# Editing a minibinder against an acyl-homoserine-lactone synthase

This site on an acyl-homoserine-lactone synthase from Hyphomicrobiales poses a mixed chemical problem. Greasy side chains lie alongside arginines and stretches of polar backbone, so a binder must cover hydrophobic surface without stranding charges or hydrogen-bonding groups.

Target sequence: MHITVVSPDHYAQQQALLKQMHRLRAKVFGSRMGWDVTVRDGEERDRYDALDPSYVLAVTDTGRVAGCARLLPATGPTMLAEMFPQLFAGGALTAHSAMIESSRFCVDTTLEAGRGGGQLHLATLTMFAGIVEWCMANGYNEIVTGTDLRIERIFKRVGWPMTRLGAPTPIGDTQAVAGSLPAHQVNFDRLRPIGYRSHIVSIELAATRRVA

Starting minibinder, 94 residues: SFLRDALEYAKKKAKRRFKPFFKFDDFDEDFGIQIDDAFASELDEENAIEEGGITYYFEIDDEIVDVYAKNPDGKYFIFDVFLKADLEKYRRRR

The predicted pose of the binder on its target:
């Protein structure tokens, strides 16, 4: 399993991966009540997919998308700020140029072989580490997202505590909360599972390869 | 009692299982999100409720009720997390 990124300038070349991602999103989000979800032909999309986001994907050794997240600059239009302003204490997100919005995070539990033993958190931790690595490589240090109380507890337990940006607010049958997560080297080191692999190229690594 | 009402509330919510913003690899549809055994060693055995081969544990602070479950296989889970105020609303409707 490895992390790959589909940036806007590579959408055309990576259509097979994007199609798998949209099918995964339909599988995970397609029956969720109380959320803006549109499914057509087994693929889930919304208007924020048209804003040239970057997609962080976890891809298996057989080329299957096992996880995804959508990333949009917080200074532009985002799902969280436009659809869920009630989650922010002041009724709006206060954004800065190093802040990224993460949305549509999911992993495919059906690709996991067996439920026993040492496979716990692998796809999830791979995705968390991949998002942080992408942020560092692209000049972002803060991730803003909407989640719920159960997922907030998961962030705490993996040593990636979320700072709330507002009080828990009922949306459907859940208590939703907007929060901020740090995206620094220490977070990447703590979240990274054993055997982590990515195709994300750091600025320092790219410069070294040029010189060699 | 308060703990039995908390368990009934958590079980009612579990029957209406929703997909969160995130879906994790460790998510069990019946028991929730599996946790490391090391965290489970800190659970309050004195106030646990045993029912149907499942042991339910509680952590309660000023704002939040955490419900944990130990399933019949001996694995531990975050079963549910909710606002204490929402439980109080549930209790008043009964």
């Amino acid at each position: 399993m490895h992390i790959t990124v589909v940036s806007p300038d590579h959408y055309a070349q990576q259509q097979a991966l994007l199609k798998q991602m949209h099918r995964l999103r339909a599988k995970v989000f397609g029956s969720r009540m109380g959320w803006d979800v549109t499914v057509r032909d087994g693929e889930e999309r919304d208007r924020y997919d048209a804003l040239d986001p970057s997609y962080v994907l976890a891809v298996t050794d057989t080329g299957r998308v096992a996880g995804c997240a959508r990333l949009l600059p917080a200074t532009g239009p985002t799902m969280l700020a436009e659809m869920f302003p009630q989650l922010f204490a002041g009724g709006a997100l206060t954004a800065h140029s190093a802040m990224i919005e993460s949305s549509r995070f999911c992993v495919d539990t059906t690709l996991e072989a067996g439920r026993g033993g040492g496979q716990l958190h692998l796809a999830t931790l791979t995705m968390f580490a991949g998002i942080v690595e992408w942020c560092m490589a692209n000049g972002y240090n803060e991730i803003v997202t909407g989640t719920d109380l159960r997922i907030e507890r998961i962030f705490k337990r993996v040593g990636w505590p979320m700072t709330r940006l507002g009080a828990p607010t009922p949306i459907g049958d859940t208590q939703a909360v907007a929060g901020s997560l740090p995206a620094h080297q220490v977070n990447f080191d703590r979240l990274r599972p054993i055997g982590y692999r990515s195709h994300i190229v750091s600025i320092e690594l790219a410069a070294t390869r040029r010189v060699a | 009692s308060f703990l039995r009402d908390a368990l009934e509330y958590a079980k009612k919510k579990a029957k209406r299982r929703f997909k969160p913003f995130f879906k994790f690899d460790d998510f069990d549809e019946d028991f929730g999100i599996q946790i490391d055994d090391a965290f489970a060693s800190e659970l309050d055995e004195e106030n646990a409720i045993e029912e149907g081969g499942i042991t339910y544990y509680f952590e309660i602070d000023d704002e939040i009720v955490d419900v944990y479950a130990k399933n019949p296989d001996g694995k531990y889970f975050i079963f549910d997390v909710f606002l204490k105020a929402d439980l109080e609303k549930y209790r008043r409707r009964r």

Structures and binding effects here are all computed, and none has been tested experimentally. Each step edits the template, meaning the best design so far, and is compared with it. Residues are the binder's unless marked as the target's.

## Step 1: A38E

Does A38E improve binding, or is it a liability?

Prediction: Neither; it's neutral. Position 38, in helix 2, holds no steady target contact as alanine or glutamate, so the added charge apparently has no partner. The template stays.

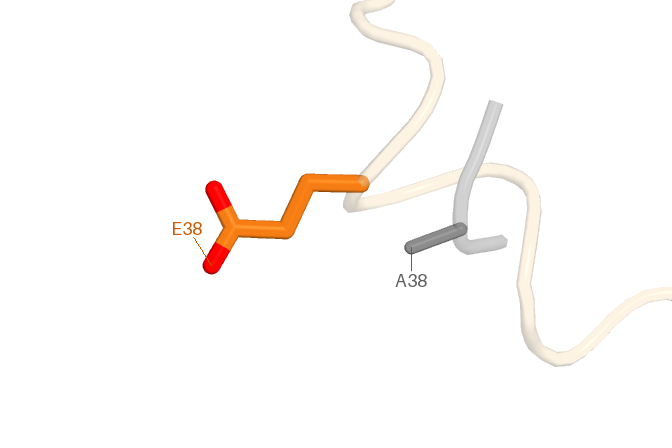
A38E has no target residue near enough to draw; close-ups show old side chains in gray, new ones in orange and target residues in blue. Here and below, any dashes link polar atoms that lie close in one sampled model; only those that persist from model to model count as bonds in the text.

## Step 2: D28G

Would D28G be a gain or a loss for binding?

Prediction: Neither one. This loop position has no lasting contact before or after. The pose shifts, with I78 reaching target R153 and F21 leaving target W35 and T147, but the trade seems even.

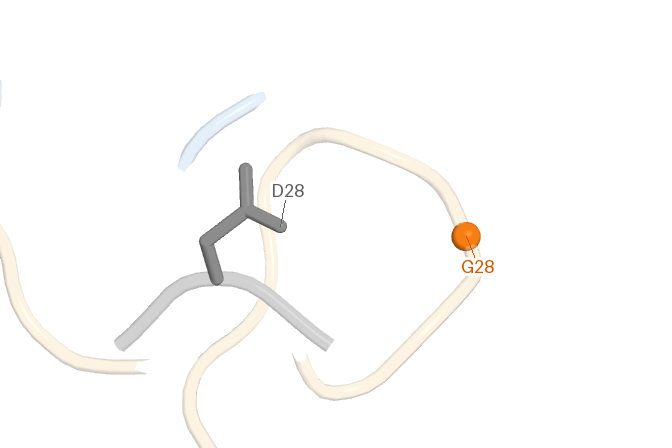
D28G, with the old binder laid onto the new pose and no target residue close enough to draw.

## Step 3: F24A

Would dropping F24A from the panel mean missing a better binder?

Prediction: No, it binds about the same. That is surprising, since loop residue F24 lies against target T124, F128, I151 and I154, and alanine keeps none of this. D26 picks up target L120, but the contacts don't really explain the tolerance.

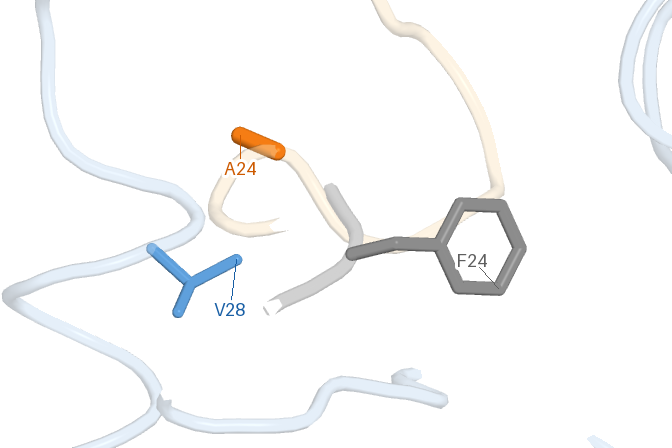
F24A near target V28, with the old binder laid onto the new pose.

## Step 4: Q34F

Does Q34F make this a better binder?

Prediction: No, it's no different. Where the loop glutamine has no steady partner, phenylalanine rests on target L120. Losses elsewhere, including F21's contacts with target W35 and T147, may offset this hydrophobic pairing.

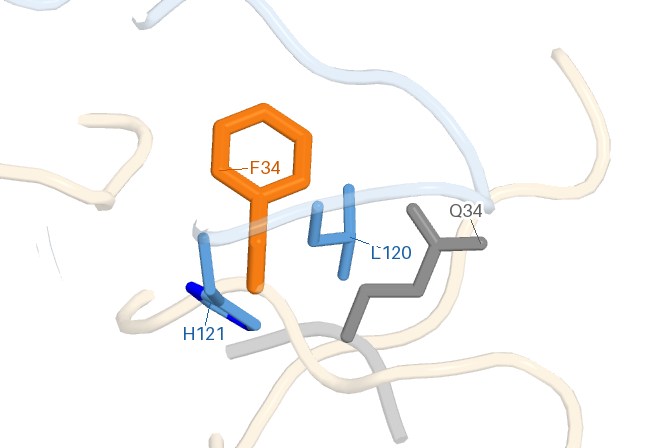
Q34F beside target L120 and H121.

## Step 5: K23G

Does K23G help binding, or is it a liability?

Prediction: It improves binding. The loop lysine leans on target V28 and hydrogen-bonds, backbone to backbone, with target V107. Glycine gives up the packing but bonds to the backbones of both target F105 and V107. Its flexibility probably lets the loop fit this strand more closely. K23G enters the template.

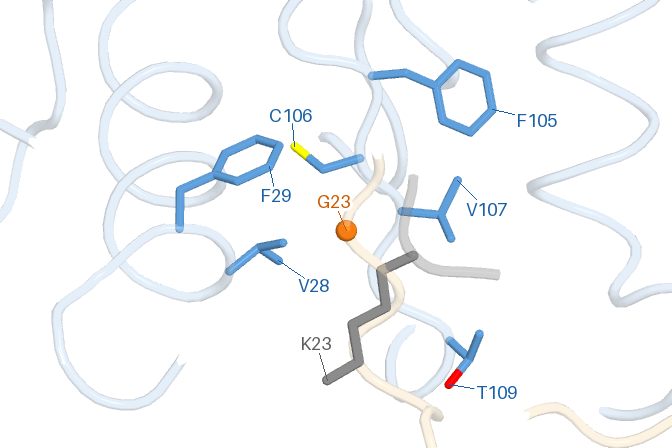
K23G among target V28, F29, F105, C106, V107 and T109.

## Step 6: K19E and D36A

Would K19E with D36A be a gain or a loss?

Prediction: A large loss. Both are loop positions. Residue 19 only grazes the target with either charge, while alanine at 36 forfeits the aspartate's contact with target Q119. The pose shifts, pulling F21 off target G146 and F22 off target F105. Neither edit can be blamed individually.

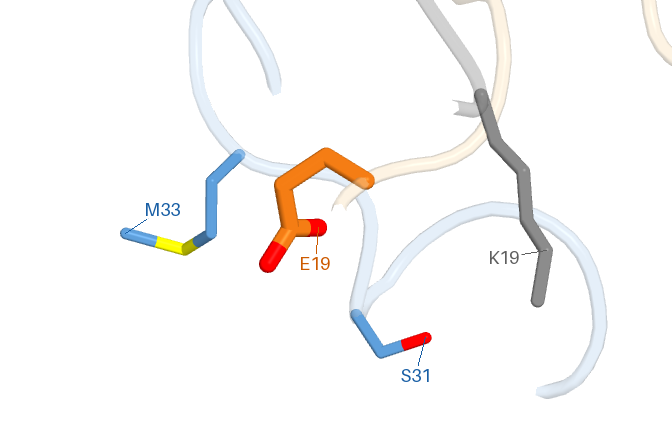
K19E near target S31 and M33, with the old binder laid onto the new pose.

## Step 7: E59P

Would skipping E59P mean missing a better binder?

Prediction: No, binding declines. E59 merely brushes target R157, and proline loses even that. The likelier cost is to the binder's strand 2, since proline lacks the backbone NH used in strand pairing.

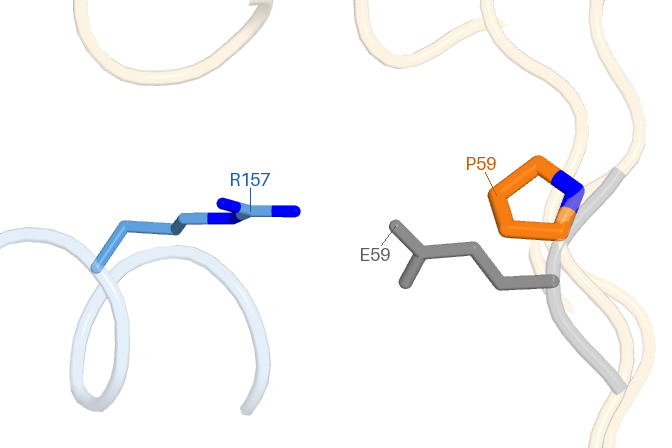
E59P near target R157.

## Step 8: E63Y

Does E63Y make this a better binder?

Prediction: No, a far worse one. Loop residue E63 forms a salt bridge with target R164, whereas the tyrosine variant cannot be placed reliably on the target. Losing the charge pair is a plausible cause.

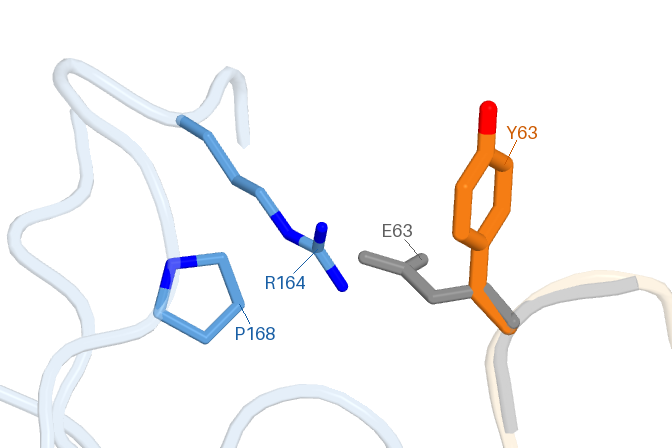
E63Y near target R164 and P168, with the variant laid onto the earlier design's pose.

## Step 9: F21S

Does F21S improve binding, or is it a liability?

Prediction: It's a liability. The loop's F21 ring nestles against target F84, G146, T147 and A176, while small, polar serine only skims the surface. F22 moves toward the vacated spot and leaves target F105, I151 and F155, suggesting that F21 also holds its neighbor in place.

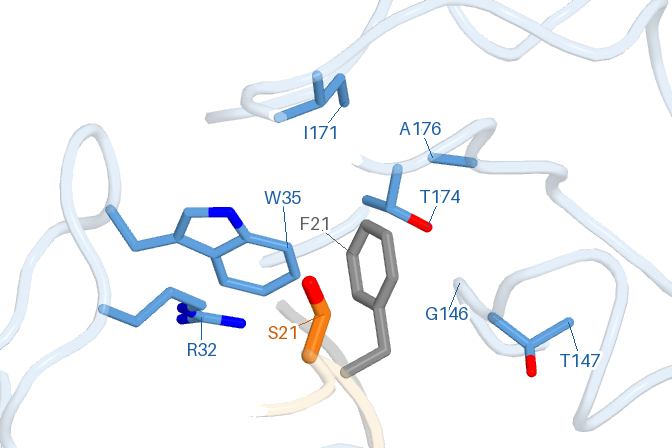
F21S among target R32, W35, G146, T147, I171, T174 and A176.

## Step 10: D66K

Would D66K be a gain or a loss for binding?

Prediction: A large loss. D66, on strand 3, makes a salt bridge with target R153. With lysine, no dependable binding arrangement emerges, probably because attraction to the arginine becomes repulsion.

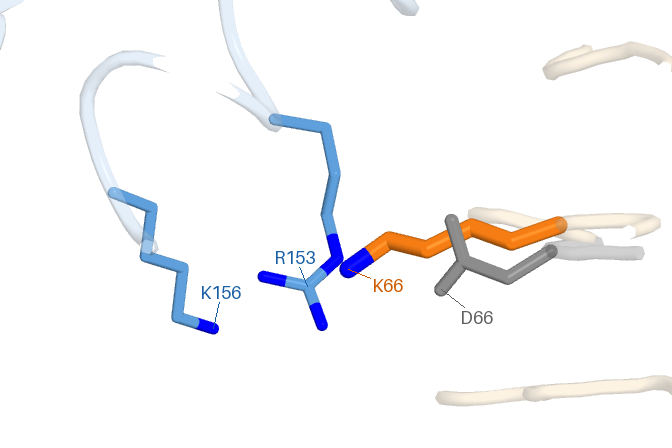
D66K near target R153 and K156.

## Step 11: F22W

Would leaving out F22W mean missing a better binder?

Prediction: No, it binds about the same. F22 reaches from the loop to target F105, I151 and F155; tryptophan retains only I151. The larger ring seems tolerated without adding anything, and the template keeps F22.

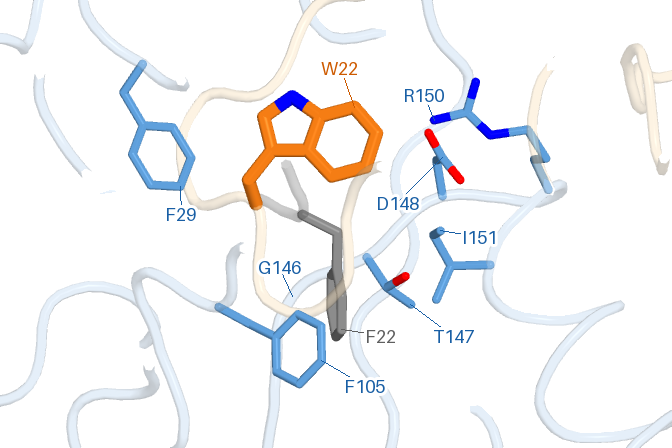
F22W among target F29, F105, G146, T147, D148, R150 and I151.

## Step 12: I64N and D86E

Do I64N and D86E together make a better binder?

Prediction: Yes, they do. On strand 3, asparagine reduces isoleucine's packing against target L149 to a light touch. In helix 3, glutamate keeps aspartate's hydrogen bond to target Q175 and, being longer, also lies against it. F18's backbone gains a hydrogen bond to target D173. This step alone cannot divide the credit, and both edits join the template.

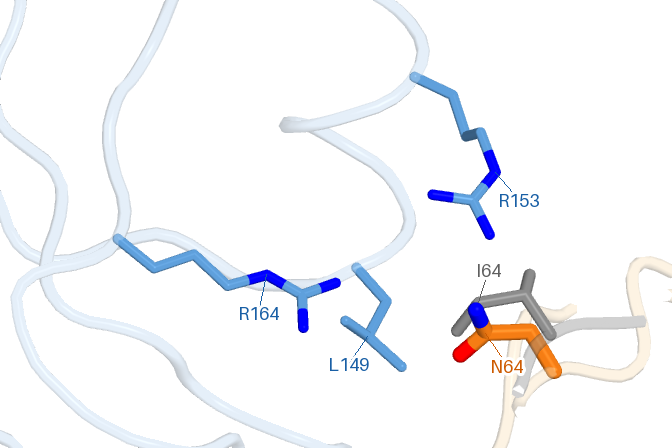
I64N near target L149, R153 and R164.

## Step 13: E86D

Does E86D improve binding, or is it a liability?

Prediction: It's a liability. Restoring aspartate preserves the hydrogen bond to target Q175 but loses the packing, along with F18's bond to target D173. This reversal isolates position 86 and suggests that glutamate's extra methylene contributes to the previous gain.

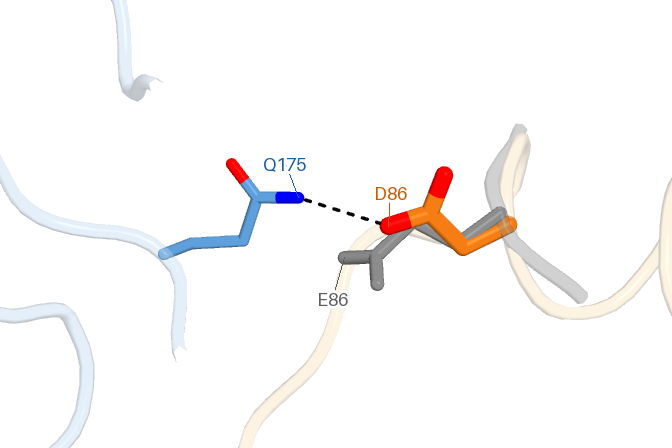
E86D beside target Q175.

## Step 14: D36E and N64D

Would D36E with N64D be a gain or a loss?

Prediction: A loss. D64 gains salt bridges to target R153 and R164. However, D36 sits against target G118 and Q119 and hydrogen-bonds to the latter's backbone, whereas E36 just grazes G118. F18 also loses contacts. Either edit could be responsible, so new salt bridges are no guarantee of progress.

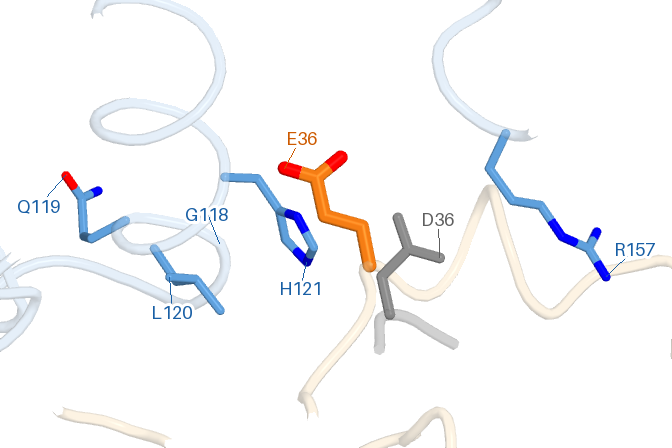
D36E near target G118, Q119, L120, H121 and R157.

## Step 15: F24M and F82L

Would dropping F24M with F82L mean missing a better binder?

Prediction: No, binding declines. Methionine keeps F24's contact with target V107 but not with T124 or I151. On strand 4, leucine loses F82's faint touch on target L149. Since F24A is neutral in the starting design, lost packing at 24 is an uncertain explanation; F82L may matter too.

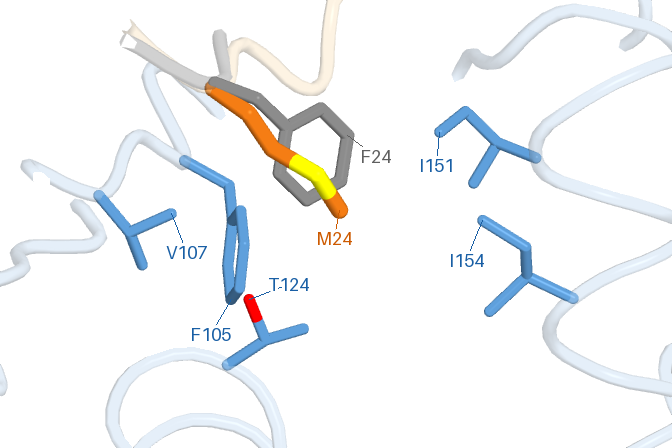
F24M among target F105, V107, T124, I151 and I154.

## Step 16: F39W

Does F39W make this a better binder?

Prediction: Yes, it does. From helix 2, phenylalanine meets only target R157, while tryptophan spans target R153, I154 and R157. A broad indole suits both arginine and aliphatic surfaces, which likely explains the gain, together with a new salt bridge from E42 to target R157. The template takes F39W.

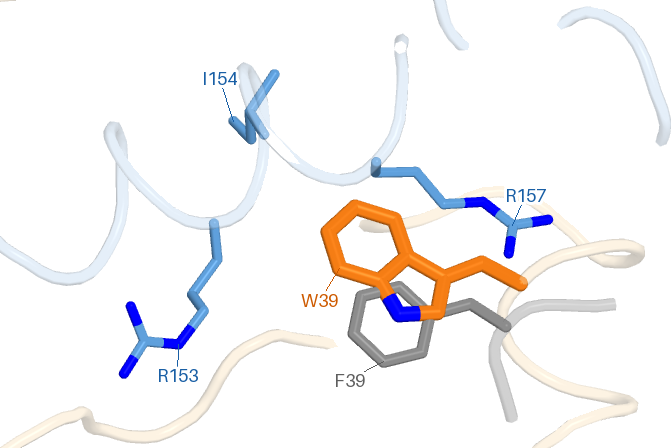
F39W against target R153, I154 and R157.

## Step 17: K13R and L83N

Do K13R and L83N improve binding, or are they a liability?

Prediction: They're a liability. In helix 1, arginine preserves lysine's hydrogen bond to the backbone of target D173. On strand 4, asparagine abandons leucine's hold on target L149 and Q175, and E86 stops packing against that glutamine. L83N looks the likelier cause, though it is not tested alone.

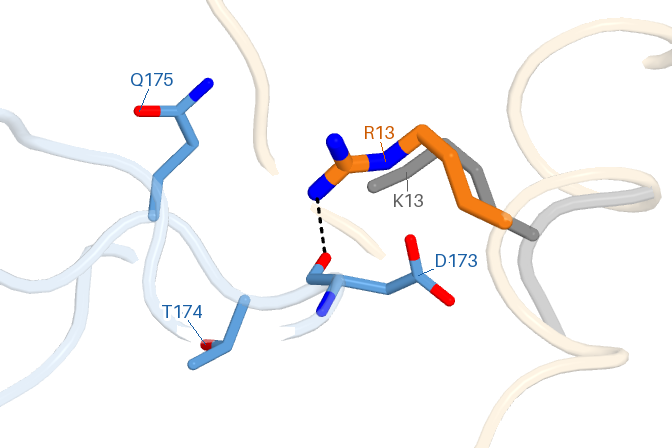
K13R near target D173, T174 and Q175.

## Step 18: L83Y and E86H

Would L83Y with E86H be a gain or a loss?

Prediction: A large loss. Tyrosine also fails to keep leucine's contacts with target L149 and Q175. Histidine still hydrogen-bonds to that glutamine but lacks glutamate's packing. The looser fit here may explain the decline, although the edits cannot be separated.

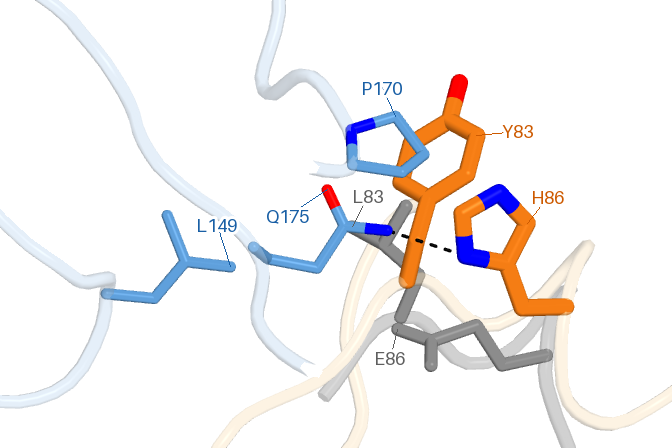
L83Y and E86H near target L149, P170 and Q175.

## What this target wants from a binder

The best design comes from step 16 and carries K23G, F39W, I64N and D86E. It is predicted to bind far better than the start, with a confidently modelled interface.

Final sequence: SFLRDALEYAKKKAKRRFKPFFGFDDFDEDFGIQIDDAWASELDEENAIEEGGITYYFEIDDENVDVYAKNPDGKYFIFDVFLKAELEKYRRRR

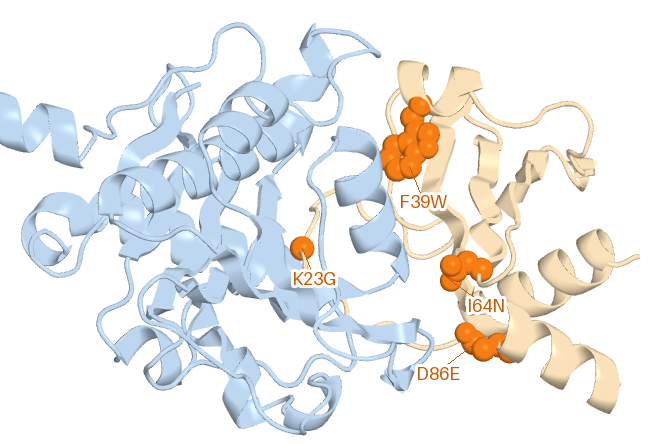
The final complex, with the target pale blue, the binder pale orange and side chains that differ from the start as orange spheres.

The predictions favor a loop that combines aromatic packing with backbone pairing: F21 against target F84, G146 and T147, phenylalanine or tryptophan at 22 against target I151, and glycine at 23 along target F105 and V107.

Around the target's arginines, they favor a broad ring at 39 and acids at 63 and 66. Near target Q175, they favor the length of glutamate at 86 and, less certainly, leucine at 83. The value of N64 itself remains unresolved.

They argue against a small polar residue at 21, tyrosine at 63, a positive charge at 66, proline at 59 and aspartate at 86. An added contact, as with Q34F, does not by itself raise predicted binding.